# A minibinder against a DUF4430 domain-containing protein

The starting design is a 67-residue minibinder that lays its third strand alongside a strand of its target, a DUF4430 domain-containing protein from Araneus ventricosus (possibly a single domain of it).

Target sequence: MTVQYSVWIGDERNVGRTWRLRMRVNSTIYDAIETAAKMDNRQKVEYNVVDGKPYVASLNGKEDDPEMGIFWFVYLKTLSSYKEPKLVEESPVDIKLQPNQEIILWYKRGPWSVQSLMQKSFTSP

Starting design: QNPHIRASVRKRREDGRVIYDIFGVNDDPDAPAEMEFQPFIVPEEEEAEGDRLLRALAIEIFGFLPQ

Predicted structure:
């Protein structure tokens, strides 16, 4: 099974941060993130565990910043589709990948609806 | 270092450019994987600098020089 793995920083869609991964069928988003971390020293990942499940909290030294409202978001898209990437709200361990999907780890300021999912990281409700 | 991680580079020439294809392989039988990096490209006249930059990049990525 082949998927594309991308890291985006802010409004810059950096072309030099896209990789092709070949992995077992039934691999999850978590498996892809861990595969990249094992193979590329620049992809050191850290997780925040919420209700027993991991969520990306840091990648390559860039940490979630609740005070500034900047987080690592996970998006999925189908490479052959014109549709916009879809935000993954679940833990990476709960989402199985399909062939020809792109996983996007996006470090950006979140909208209000996404920040509602992240409210465990904020002091204000 | 993970003993299952192997790295290789394929150097090729095309249309006045030197192109470096970079590959990583995890041959752990429990979690086999392959990772293909975006090609690194320089003008042919800058090949010596390209070779130097590729080596630095490979050390940053893998922690060792690929074959």
């Amino acid at each position: 099974m082949t998927v594309q793995y991308s890291v985006w920083i802010g409004d810059e869609r950096n072309v030099g941060r896209t990789w092709r991964l070949r992995m077992r069928v039934n691999s999850t988003i978590y498996d892809a993130i861990e595969t990249a971390a094992k193979m590329d020293n620049r992809q050191k990942v850290e997780y925040n565990v919420v209700d027993g499940k991991p969520y990306v909290a840091s990648l390559n030294g860039k940490e979630d910043d609740p005070e500034m409202g900047i987080f690592w978001f996970v998006y999925l898209k189908t490479l052959s589709s014109y549709k916009e990437p879809k935000l993954v709200e679940e833990s990476p361990v709960d989402i199985k990948l399909q062939p020809n999907q792109e996983i996007i780890l996006w470090y950006k300021r979140g909208p209000w609806s996404v920040q509602s999912l992240m409210q465990k990281s904020f002091t204000s409700p | 270092q993970n003993p299952h991680i192997r790295a290789s580079v394929r150097k090729r020439r095309e249309d006045g450019r030197v192109i470096y294809d970079i590959f990583g392989v995890n041959d752990d039988p429990d979690a086999p994987a392959e990772m293909e990096f975006q090609p690194f490209i320089v003008p042919e006249e800058e090949e010596a600098e390209g070779d130097r930059l590729l080596r630095a990049l490979a050390i940053e990525i893998f922690g060792f020089l690929p074959q």

Binder Glu34 and Glu36 pair with target Arg22 and Arg20, while binder Met35 and Phe37 rest against target Trp19 and its surroundings. The preceding binder loop meets target Arg24, and the end of the binder's helix meets target Asp40, Asn41 and Arg42.

Nothing here is measured in a lab: structures and effects alike are computed predictions. Each step mutates the reference, meaning the best design so far.

1. The mutations p.Arg17Lys/p.Glu45Ser alter binder residues in the second strand and a loop, neither in steady contact with the target. In this variant, predicted recognition of the target is poorer. The new residues make no steady contact either, and binder Phe37 loses its packing against target Asp40, for reasons the contacts do not reveal.

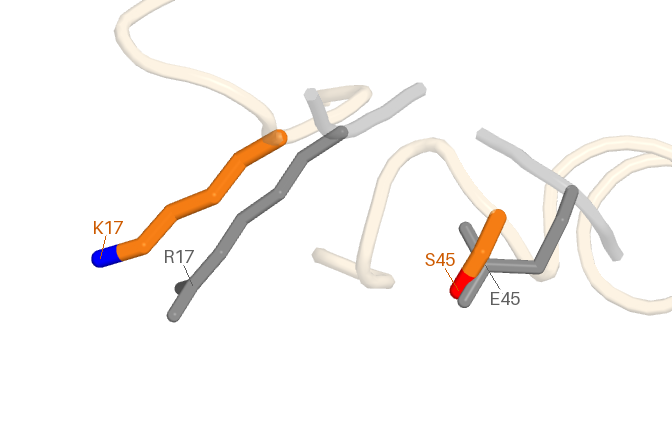
The p.Arg17Lys/p.Glu45Ser sites, with old side chains gray and new ones orange; target residues, blue in close-ups, are too distant to appear here. Here and below, any dashes link polar atoms that lie close in one sampled model; the description keeps to bonds found in a majority of the models.

2. In p.Glu34Gln/p.Ile61Gln, the original glutamate forms a salt bridge with target Arg22, and the helix isoleucine packs against target Asp40 and Arg42 while its backbone bonds to that of Asn41. Note on this pair: it greatly weakens predicted affinity. No reliable pose emerges, and lost charge, lost nonpolar packing or both could be responsible.

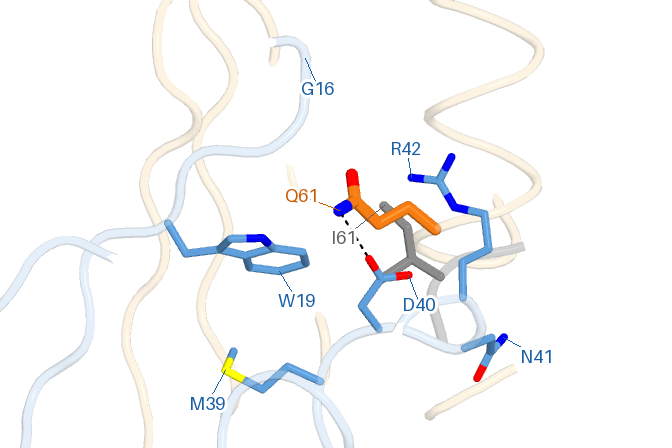
The p.Ile61Gln site with target Met39, Asp40, Asn41 and Arg42.

3. The pair p.Gly24Tyr/p.Phe37Trp enlarges a second-strand glycine that grazes target Met39 and the phenylalanine lying against target Trp19 and Asp40. Once it is introduced, the modelled interaction weakens sharply. The binder's placement becomes uncertain, perhaps because one or both large rings crowd the interface.

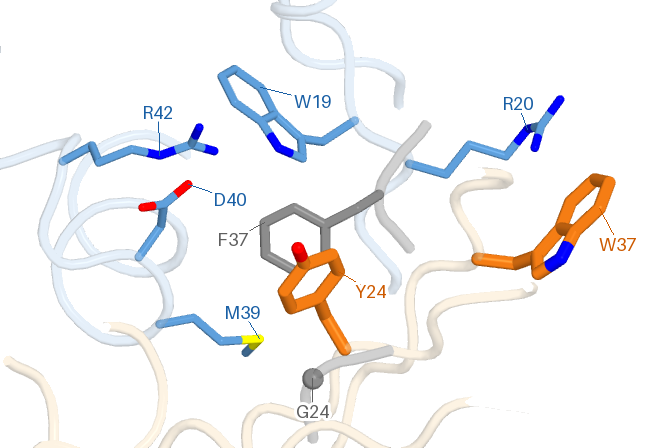
The p.Gly24Tyr/p.Phe37Trp variant laid onto the reference pose, near target Trp19, Met39 and Asp40.

4. The mutation p.Glu34Leu replaces the strand residue that holds target Arg22 through backbone pairing, packing and a salt bridge. Set against the reference, its predicted binding is far inferior. No dependable pose remains. Leucine has the same backbone groups but no charge, which suggests that the salt bridge matters.

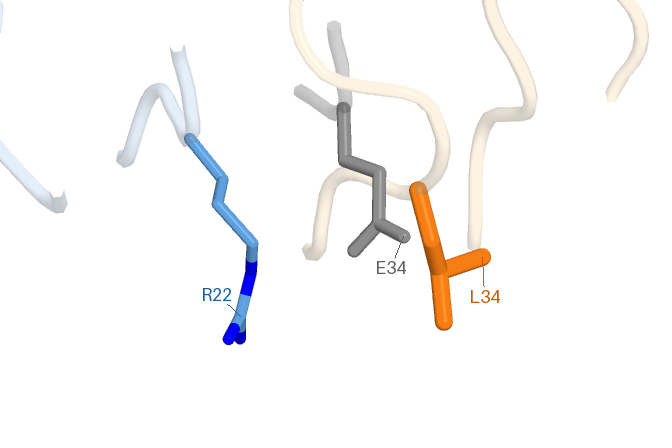
The p.Glu34Leu variant laid onto the reference pose, beside target Arg22.

5. With p.Glu36Leu/p.Leu57Ile, the changes fall on the salt-bridge partner of target Arg20 and a helix leucine that brushes target Arg42. Basically, the pair pushes predicted binding steeply downward. The complex is no longer confidently modelled. Losing the charge pair is a plausible cause, though the helix mutation may contribute.

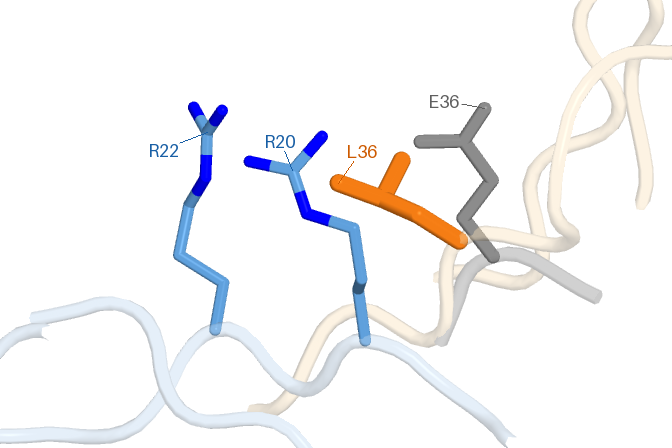
The p.Glu36Leu site with target Arg20 and Arg22.

6. In p.Pro32Asp/p.Glu60Asp, aspartates replace a loop proline resting on target Arg24 and a helix glutamate resting on target Arg42. The pair is strongly unfavorable for predicted binding. New contacts cannot be assigned, but a looser loop or a shorter reach from the helix might explain the loss.

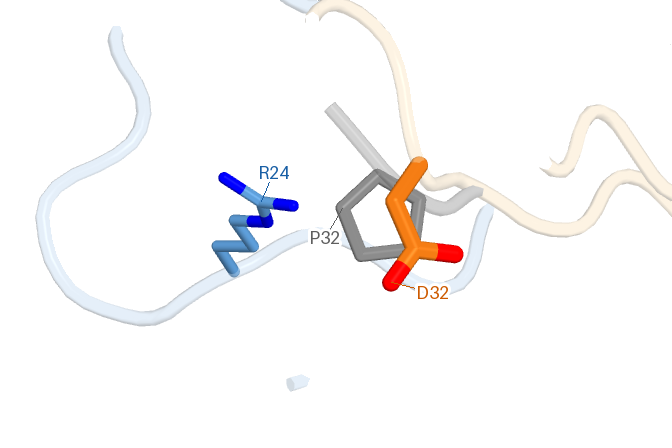
The p.Pro32Asp site with target Arg24.

7. The pair p.Ala33Tyr/p.Gln38Phe changes a strand alanine lightly touching target Arg22, Met23, Thr35 and Met39, and a loop glutamine hydrogen-bonded to the backbone of target Gly16. In this variant, predicted recognition is far poorer. The pose is uncertain. Tyrosine may be too bulky, and a phenylalanine side chain cannot supply that hydrogen bond.

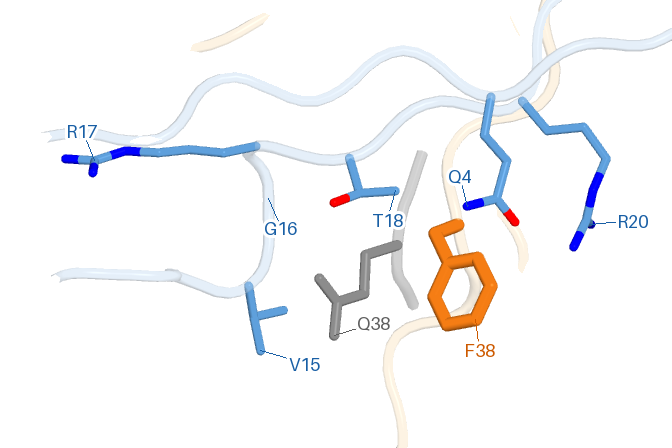
The p.Gln38Phe site with target Gly16, Arg17, Thr18 and their neighbors.

8. The mutations p.Pro32Lys/p.Glu34Gln replace the proline against target Arg24 and the glutamate paired with target Arg22. Note on this combination: it greatly weakens expected affinity. No convincing placement is found. Both mutations make the binder more positive near target arginines, which probably suits this surface poorly.

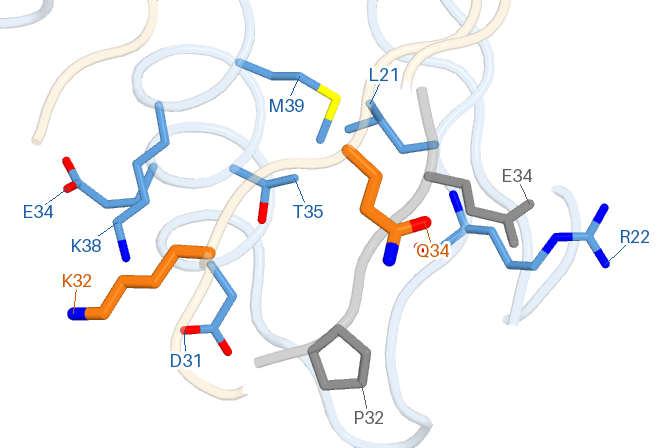
The p.Pro32Lys/p.Glu34Gln variant laid onto the reference pose, near target Arg22, Thr35, Lys38 and Met39.

9. The mutation p.Phe37Ile removes the ring that lies against target Trp19 and Asp40. Once it is introduced, the predicted interaction weakens. Ile37 touches target Gly16 and Trp19 but loses Asp40, while binder Pro32 and Met35 stop packing against target Arg24 and Ala36, respectively. A branched side chain seems to fill this site less well than a flat ring.

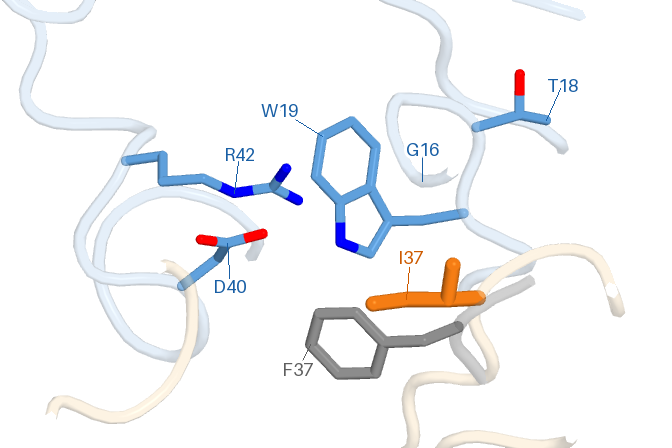
The p.Phe37Ile site with target Gly16, Trp19 and Asp40.

10. With p.Ala33Glu, a longer, charged residue replaces the alanine that skims target Arg22, Met23, Thr35 and Met39. Compared with the reference, its computed binding is far inferior. The binder has no reliable pose. Despite the nearby arginine, this spot may have room only for a small side chain.

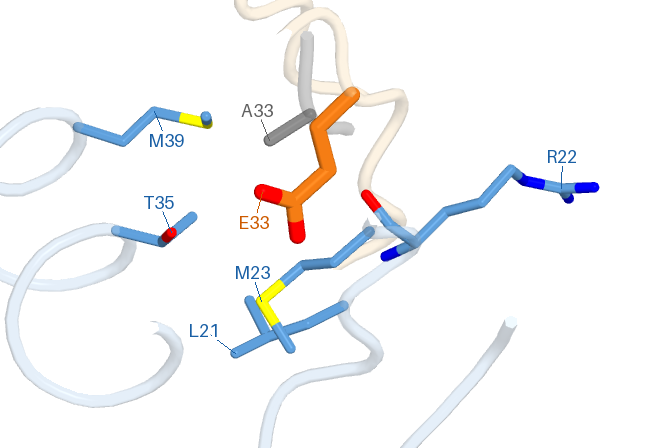
The p.Ala33Glu variant laid onto the reference pose, near target Arg22, Met23, Thr35 and Met39.

11. The pair p.Asp30His/p.Met35Ala changes a loop aspartate whose backbone bonds to target Arg24, and a strand methionine packed against target Trp19, Leu21, Ala36 and Met39. Basically, it pushes predicted binding upward, and this variant replaces the starting design as the reference. His30 only grazes target Arg24, and Ala35 keeps just target Met39. Reduced contact does not explain the gain. A smaller residue might let the strands settle together, but neither mutation is tested alone.

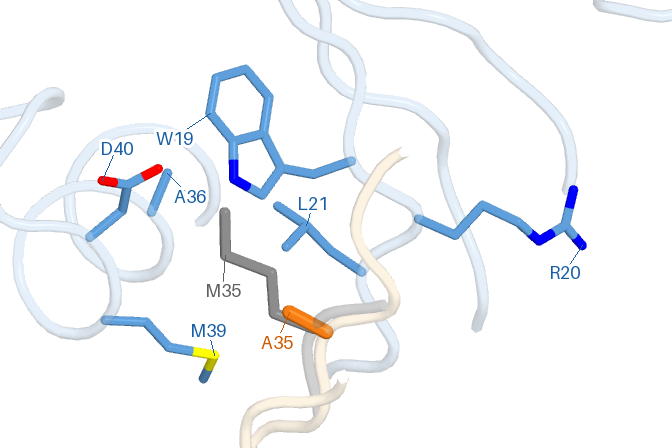
The p.Met35Ala site with target Trp19, Leu21, Ala36 and Met39.

12. In p.Ile5Leu/p.Gly24Trp, both original residues face target Met39, the first-strand isoleucine packing against it and the glycine just reaching it. The pair is strongly unfavorable for predicted binding. No trustworthy pose results. Crowding at binder position 24 would also fit step 3, although neither step isolates it.

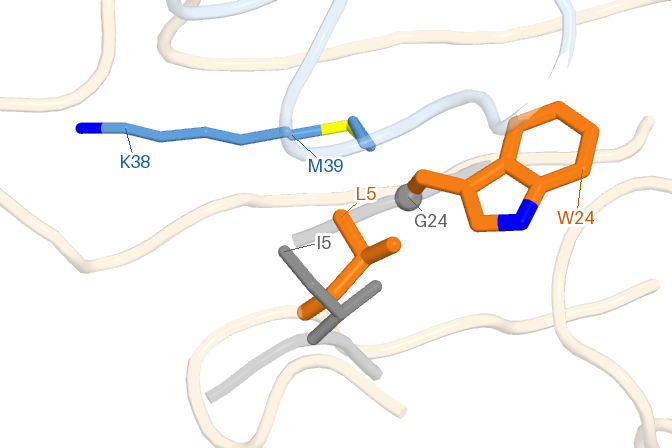
The p.Ile5Leu/p.Gly24Trp variant laid onto the reference pose, beside target Lys38 and Met39.

13. The mutation p.Ile61Val trims one carbon from the helix residue lying against target Asp40 and Arg42. In this variant, predicted recognition is far poorer. The placement becomes unreliable, suggesting that isoleucine's full nonpolar bulk helps seat the helix and its backbone bond to target Asn41.

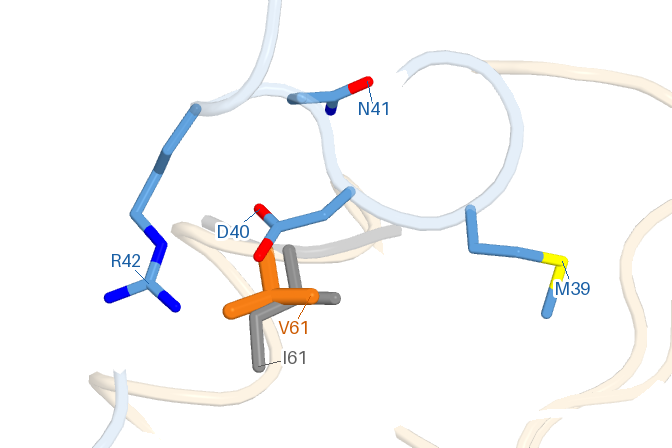
The p.Ile61Val site with target Met39, Asp40, Asn41 and Arg42.

14. With p.Phe37Tyr, the ring beside target Trp19 gains a hydroxyl. Note on this mutation: it greatly weakens predicted affinity. Its contacts cannot be read with confidence. The hydroxyl may lack room or a bonding partner in a site that appears fitted to phenylalanine.

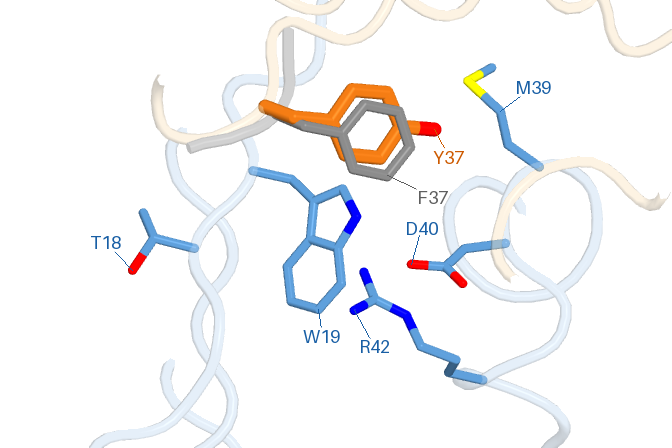
The p.Phe37Tyr variant laid onto the reference pose, near target Trp19, Met39 and Asp40.

15. The mutation p.Gly63Asn adds a side chain just past the helix, where glycine brushes target Asn41. Once it is introduced, the modelled interaction weakens severely. No clear pose survives, possibly because the turn out of the helix needs glycine's small size or backbone freedom.

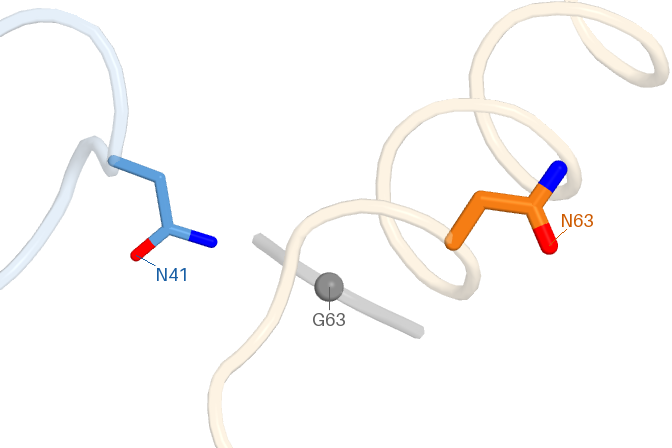
The p.Gly63Asn variant laid onto the reference pose, beside target Asn41.

16. In p.Phe62Leu, the helix loses a ring that makes only glancing contact with target Met39 and Asn41. Set against the reference, the variant's predicted binding is far inferior. Its pose is uncertain. Such light contacts hardly explain the drop, so the ring may instead support the binder's own fold.

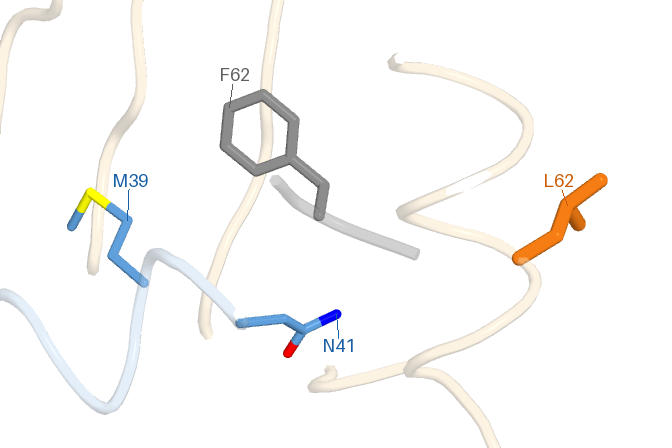
The p.Phe62Leu variant laid onto the reference pose, near target Met39 and Asn41.

17. The mutation p.Ala58Leu enlarges a helix residue with no steady target contact. Basically, it pushes predicted binding upward, and the variant becomes the reference. Leu58 also stays off the target, but binder Phe37 now packs against target Met39, and the backbone of binder Phe62 bonds to target Asn41. Binder Gln38 gains packing with target Arg17 and loses a backbone bond to target Thr18. Leucine may fill space within the binder and so adjust its binding face.

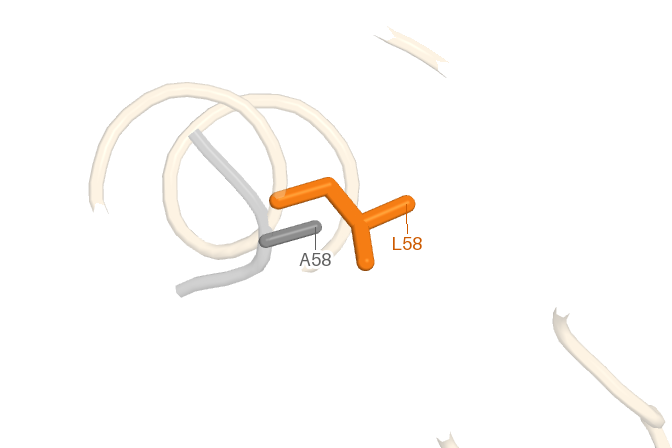
The p.Ala58Leu site, with no target residue near enough to draw.

18. With p.Glu60Tyr, an aromatic ring replaces the helix glutamate lying against target Arg42. The mutation is strongly unfavorable for predicted binding. No dependable pose is obtained. Together with step 6, this suggests that glutamate's length and charge may both suit the arginine.

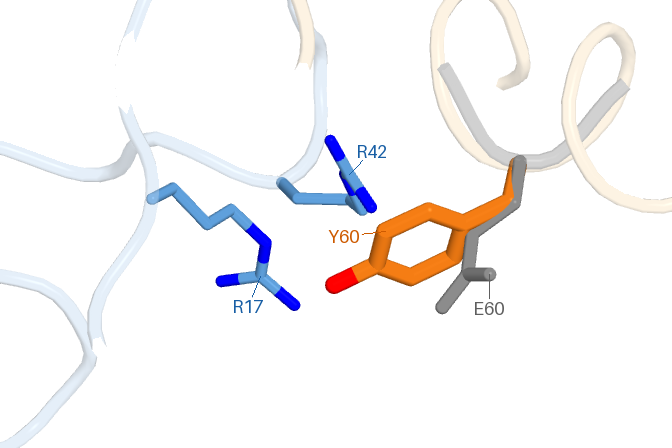
The p.Glu60Tyr variant laid onto the reference pose, near target Arg17 and Arg42.

The best design comes from step 17 and carries p.Asp30His/p.Met35Ala/p.Ala58Leu. Its predicted binding is far better than that of the starting design, and its interface is confidently modelled.

Final design: QNPHIRASVRKRREDGRVIYDIFGVNDDPHAPAEAEFQPFIVPEEEEAEGDRLLRALLIEIFGFLPQ

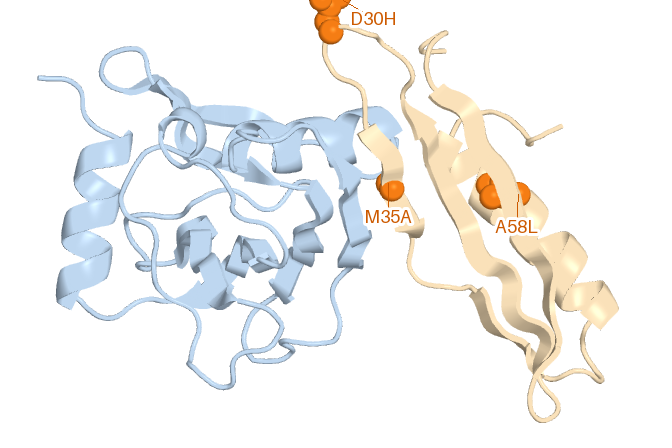
The final complex, with the target pale blue, the binder pale orange and side chains that differ from the start as orange spheres.

The predictions favor a binder strand that pairs with target Arg20 and Arg22 and carries glutamates opposite them. The case is clearest for binder Glu34, which keeps its salt bridge, while Glu36 ends with only its backbone bond. Against target Trp19, Met39 and Asp40, binder position 37 favors phenylalanine over isoleucine or tyrosine. On the flanks, binder Pro29, His30 and Pro32 hold target Arg24, while Glu60, Ile61 and Phe62 offer a long acid, a full-sized branched side chain and a ring near the target's Asp40 to Arg42 loop.

Within the binder, the predictions also favor leucine at 58, alanine at 33, glycine at 63, and alanine at 35 together with His30. They disfavor removing the charge at 34, shrinking 61 or 62, and placing tyrosine at 60. On the weaker evidence of paired mutations, large rings at 24 and 38 and replacements for Pro32 also look best avoided.